A nanobody against the chloroplast ATP synthase epsilon chain

The starting design is a 117-residue nanobody modelled against a mostly β-stranded surface of the chloroplast ATP synthase epsilon chain. All structures and binding outcomes here are computed predictions, not measurements.

Target: MKLNLYVLTPKRIIWDCEVKEIILSTNSGQIGVLPNHAPINTAVDMGPLRIRLLNDQWLTAVLWSGFARIVNNEIIILGNDAELGSDIDPEEAQQALEIAEANVSRAEGTKELVEAKVALRRARIRVEAVNWIPPSN

Starting design: QVQLQESGGGLVQAGGSLRLSCKASGITFSTFAFTWYRQAPGKERELVALIARAGATVTVDSVKGRFTISRDNVQNTVYLEMNNLKPEDTAVYYCNADSGPLGLDYWGQGTQVTVSS

The predicted pose of the binder on its target:
Amino acid sequence: MKLNLYVLTPKRIIWDCEVKEIILSTNSGQIGVLPNHAPINTAVDMGPLRIRLLNDQWLTAVLWSGFARIVNNEIIILGNDAELGSDIDPEEAQQALEIAEANVSRAEGTKELVEAKVALRRARIRVEAVNWIPPSN
Amino acid sequence: QVQLQESGGGLVQAGGSLRLSCKASGITFSTFAFTWYRQAPGKERELVALIARAGATVTVDSVKGRFTISRDNVQNTVYLEMNNLKPEDTAVYYCNADSGPLGLDYWGQGTQVTVSS
């Protein structure tokens, strides 16, 4: 059994592939989607999208919030923006995290602190995406 | 030879309706997902709606509730039903066929939609 996964932004289709399962970040937590899952329409939170391919390898993408519709073994994700984990340099992601942590520490004033916290959250998500260790089973 | 031929565009007043068609030939229609894109003058092409191989659909927020994508696997045709049209919907509309794992990607020539205020 398989699912057809479509990941797109308003400008283009990012990814169109067959998969065995996904793990999707929603506002209420992470959900696993397997074949014949009940229909879902849900907001997608900023976070990783985990994808199990037909060969049981796992891939990661990062969704910068959006919407997902799952029905009839088709998963359509319309992201406000999306990034493939393979396009993220792990060393750059770690450096960006360290810079973002420092900027939160140094922020002077409410606006600067809010912007620093947003950057920190994005940097943490990118590091999580590149460092994730798939389930052994 | 693969062909996607869009039709049904034209001039319509704001609040009006149009139905775009995309007739496909030279492909195994049921194995393709279809997407409508649009491009207004001086702007980048943007996705409007997608219909997946088994019929699930999504539309972008700017046209949600006004546009409906559908497919007819017997007639090998994809439709975009456009209601409550606004001047900002003015664009050339393109049909795209995507085979996914097979890596095949086809485009029509486009049909002009013009919405007058």

Numbering runs sequentially along each chain and follows no antibody scheme. The binder's CDR2 lays L50, A52 and V58 across target Y6, L8, I13, I76 and L78, and residues 53–57 make backbone hydrogen bonds to target E74 or R69. Binder A33 in CDR1 also meets target Y6, while CDR3 reaches target D16 and E18. In the framework, L47 rests on target L8 and P10, and Y37 on target R12. Salt bridges join binder E44 to target K11 and binder R53 to target D16. Each step makes substitutions in the best binder so far, called the baseline.

Step 1. Taken alone, the V58→L variant is predicted to bind less tightly than the baseline. The CDR2 valine sits against target I76 and L78, and with leucine no reliable pose emerges. Both side chains are hydrophobic, so leucine's extra length or different branching is the likely difficulty. Valine stays.

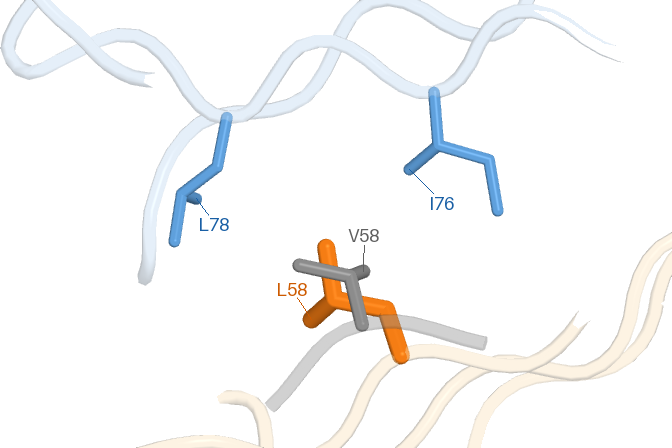
V58→L beside target I76 and L78, with the old side chain gray, the new one orange and target residues blue. Here and below, any dashes link polar atoms that lie close in one sampled model; some don't hold up in repeat predictions, and the text doesn't count them.

Step 2. The A52→V + T59→F variant's predicted affinity decreases. In CDR2, A52 fits against target Y6 and E74, while T59 only grazes target L78. The variant cannot be placed with confidence and is dropped. Added bulk may crowd the interface, though either substitution could be responsible.

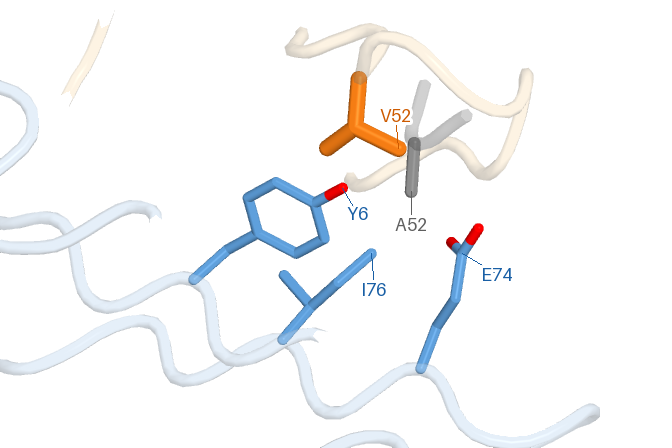
A52→V with target Y6, E74 and I76.

Step 3. The computed binding call for A52→H + T59→M is a loss. Histidine puts a ring where a methyl group met target Y6 and E74, and methionine lengthens the side chain near target L78. Again the pose is uncertain, so crowding remains an inference. The baseline is unchanged.

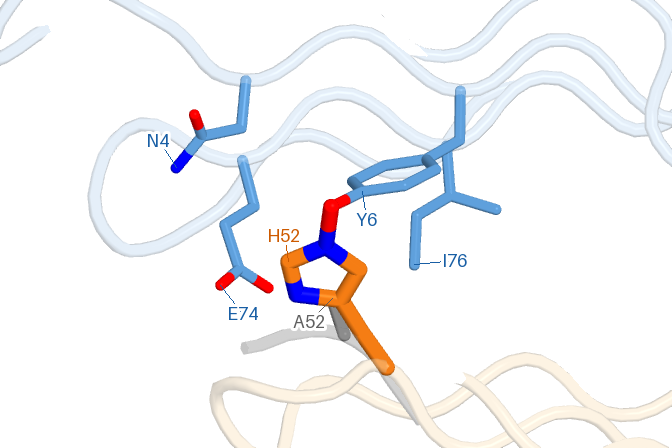
A52→H with target N4, Y6, E74 and I76.

Step 4. Predicted affinity after P101→S stands far above that of the baseline. The CDR3 proline lay against target E18, whereas serine only brushes target D16. Binder R53 also stops packing against target Y6, and binder G100 loses its backbone hydrogen bond to D16. These contacts do not explain the gain, although removing proline may relax the loop. S101 is carried forward.

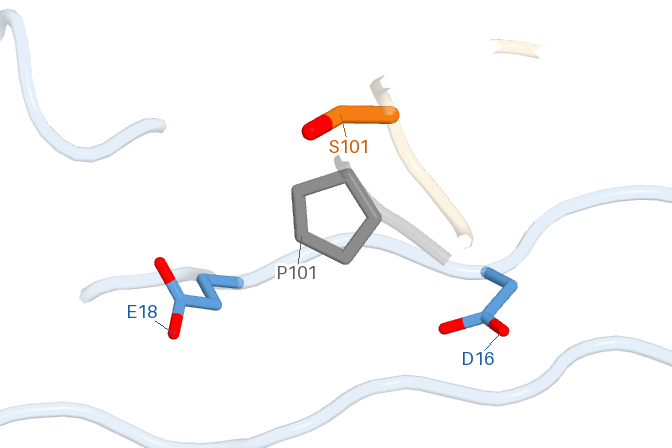
P101→S with target D16 and E18.

Step 5. The A33→F + S101→H variant is expected to bind far less tightly than the baseline. Phenylalanine extends the CDR1 contact from target Y6 to I13 and D16, while histidine finds no steady partner. Binder D98 loses its packing against those same two residues, so the new ring may displace a neighbour. The two effects cannot be separated, and neither substitution is kept.

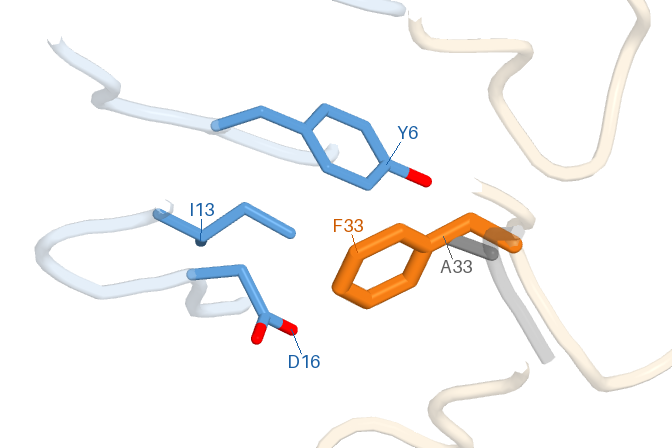
A33→F with target Y6, I13 and D16.

Step 6. The A33→M + A52→Y variant's modelled affinity decreases sharply. Both alanines touch target Y6, and enlarging them together leaves no dependable pose. There may be too little room around that tyrosine for both larger side chains. The pair is discarded.

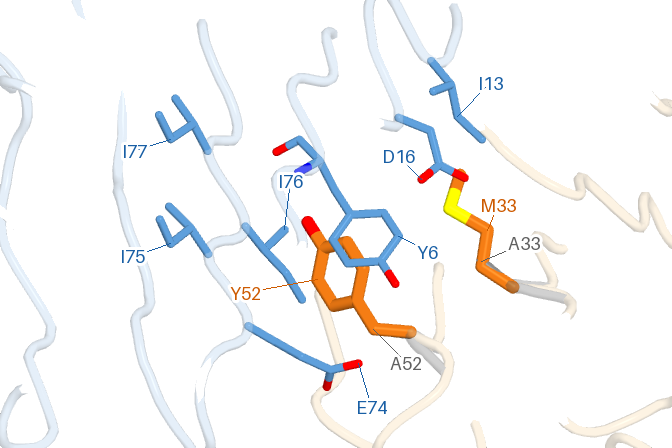
A33→M + A52→Y laid onto the earlier design's pose, with target Y6, I13, D16 and E74–I77.

Step 7. The computed call for A56→L + D98→P is a large loss. In CDR2, leucine keeps alanine's contacts with target E74 and adds R69, V71 and I76. In CDR3, proline removes a negative charge near target D16 but gives up I13. Binder L50 also loses I13, and binder G55 loses its backbone hydrogen bond to E74. Distortion of either loop could outweigh the new packing, and the baseline stands.

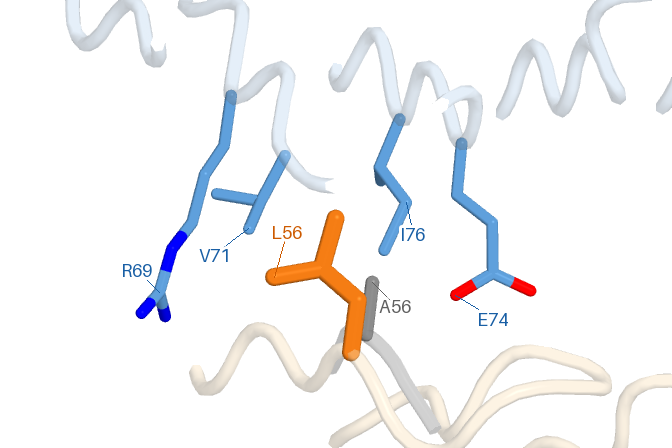
A56→L with target R69, V71, E74 and I76.

Step 8. Predicted affinity after A33→M stands below that of the baseline. Like alanine, methionine packs only against target Y6. Elsewhere, binder V58 gains target R69 and binder G100 regains its hydrogen bond, but binder L50, A52 and D98 lose packing against target I13, E74 and D16 respectively. In this setting methionine seems to disturb its neighbours, and it is not kept. The deeper loss in step 6 suggests that A52→Y carries a cost of its own.

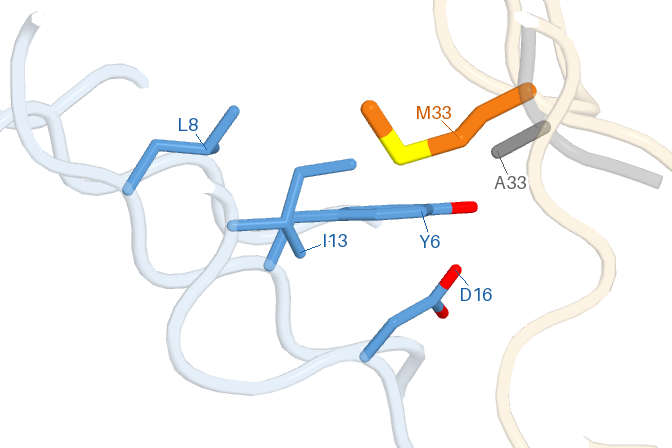
A33→M with target Y6, L8, I13 and D16.

Step 9. The A52→G + D98→H variant is predicted to bind more tightly than the baseline. Aspartate held a negative charge close to target D16, whereas histidine hydrogen-bonds to that carboxylate and still packs against I13 and D16. Glycine hardly touches target Y6 and E74, but binder L50 now reaches Y6, binder A56 reaches target I76, and the G100 backbone bonds to D16. Less repulsion and a closer CDR2 fit may both contribute. Both substitutions join the baseline.

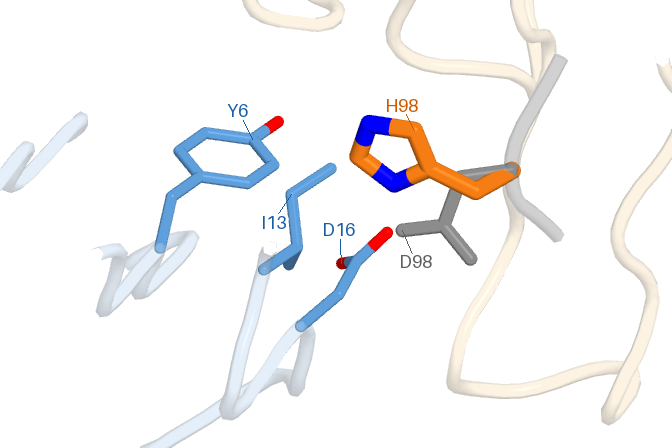
D98→H with target Y6, I13 and D16.

Step 10. The L50→W + G55→R variant's predicted affinity decreases steeply. In the baseline, L50 lies among target Y6, L8 and I76, and G55 makes a backbone hydrogen bond to target E74. The variant has no convincing pose and is dropped. Tryptophan may overfill the hydrophobic patch, or arginine may disfavor a loop shape that glycine allows.

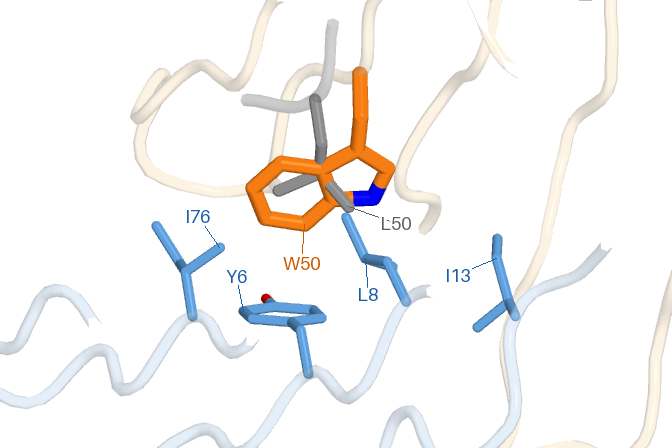
L50→W with target Y6, L8, I13 and I76.

Step 11. The computed binding call for G52→Y + A56→R is a heavy loss. Both small residues lie beside target E74, with A56 bonding to it through the backbone and also touching target I76. Large side chains plausibly hold CDR2 away from the strands, although the pose is too uncertain to show this. Neither is retained.

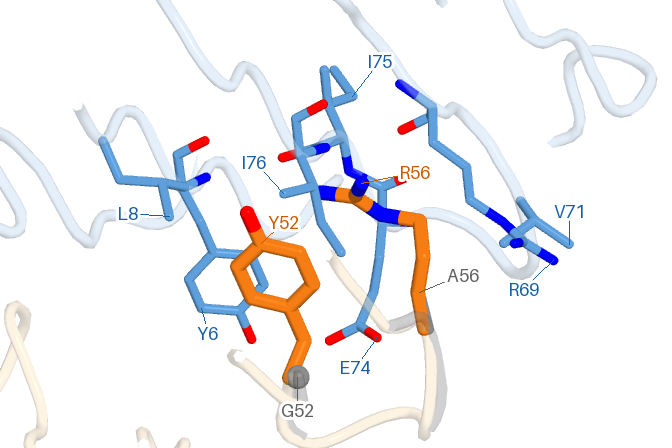
G52→Y + A56→R laid onto the earlier design's pose, with target Y6, L8, R69, V71 and E74–I76.

Step 12. Modelled affinity after A33→M + V58→A stands above that of the baseline. Methionine now spans target Y6, L8, I13 and D16, and the smaller A58 still meets target I76 and L78. The gain comes despite lost side-chain hydrogen bonds from binder R53 to Y6 and binder H98 to D16. Given step 8, methionine's fit appears to depend on its surroundings, and G52, H98 or A58 may make room for it. Both substitutions are carried forward.

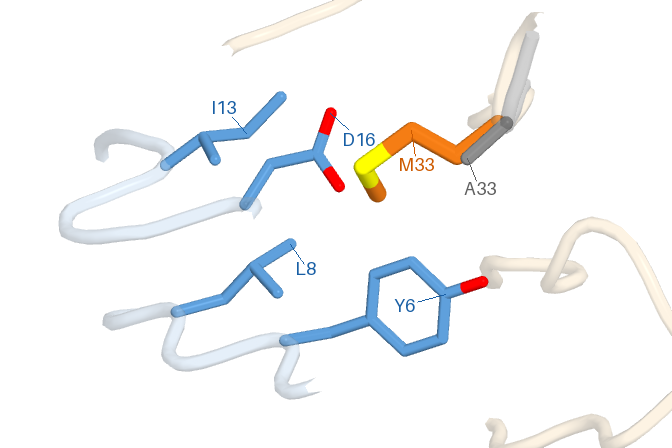
A33→M among target Y6, L8, I13 and D16.

Step 13. Taken alone, the A56→S variant is expected to bind about as tightly as the baseline. Serine keeps alanine's packing and backbone bond with target E74 and adds a side-chain hydrogen bond to it. That bond may merely repay the cost of stripping water from the two polar groups. Alanine stays.

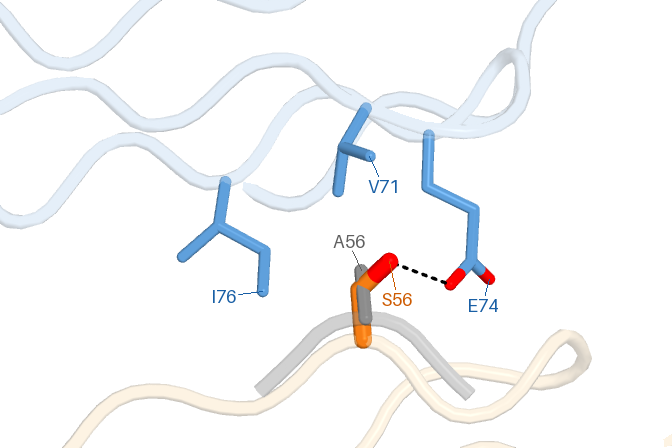
A56→S with target V71, E74 and I76.

Step 14. The L50→F + S99→T variant's computed affinity decreases greatly. L50 sits against target L8 and I76, while S99 in CDR3 only skims target D16. No reliable pose is found, and the pair is set aside. As in step 10, an aromatic ring may fit poorly at position 50, but neither step tests it alone.

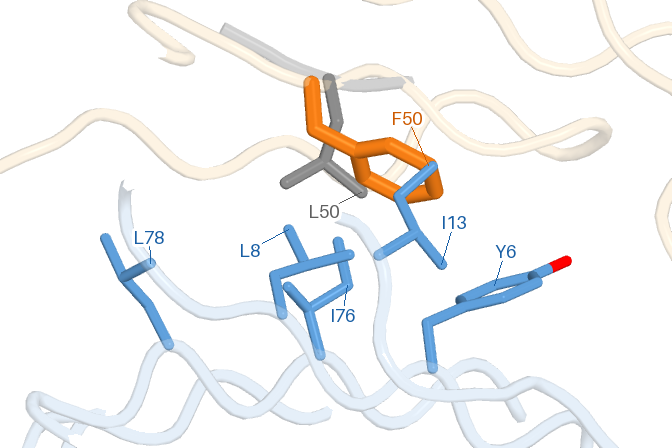
L50→F with target Y6, L8, I13, I76 and L78.

Step 15. Predicted affinity after S99→F + G100→L stands below that of the baseline. Phenylalanine engages target D16 as faintly as serine did, while leucine keeps the backbone bond to D16 and adds packing. Binder R53 and H98 recover their hydrogen bonds, but binder M33 loses target I13. That loss, or hydrophobic bulk beside an acidic residue, may account for the result. Neither substitution is kept.

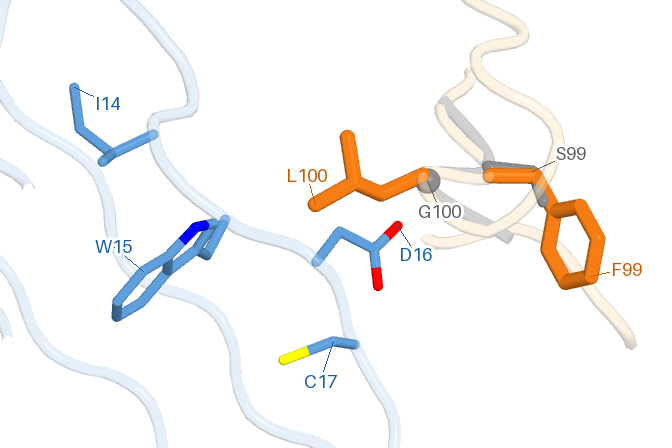
S99→F + G100→L with target I14, W15, D16 and C17.

The best design is the one from step 12, carrying A33→M + A52→G + V58→A + D98→H + P101→S. Its interface is modelled with confidence, and it is predicted to bind far more tightly than the starting design.

Final design: QVQLQESGGGLVQAGGSLRLSCKASGITFSTFMFTWYRQAPGKERELVALIGRAGATATVDSVKGRFTISRDNVQNTVYLEMNNLKPEDTAVYYCNAHSGSLGLDYWGQGTQVTVSS

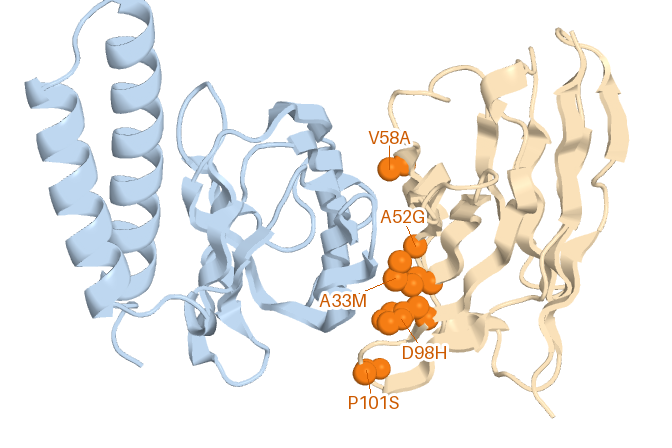
The whole final complex, with the target pale blue, the binder pale orange and side chains that differ from the start as orange spheres.

The predictions favor a binder that covers target Y6, L8, I13, I76 and L78 with aliphatic side chains. Binder L47, L50 and A58 do this along with M33, whose fit depends on its neighbours. A compact CDR2, with G52, G55 and alanine or serine at 56, accommodates the backbone hydrogen bonds to target E74 and R69. The salt bridges from binder E44 to target K11 and from binder R53 to target D16 remain in the final design. Near D16, the favored CDR3 has histidine in place of an acid at 98 and serine in place of proline at 101, the latter being the only gain traced to a single substitution.

The predictions disfavor leucine at binder position 58 and variants with bulky replacements at 50, 52, 55, 56, 59, 99 or 100, or phenylalanine at 33, although all but the first were tested only in pairs. Extra contacts alone are a poor guide on this surface, where a larger side chain often gains them as its neighbours lose theirs.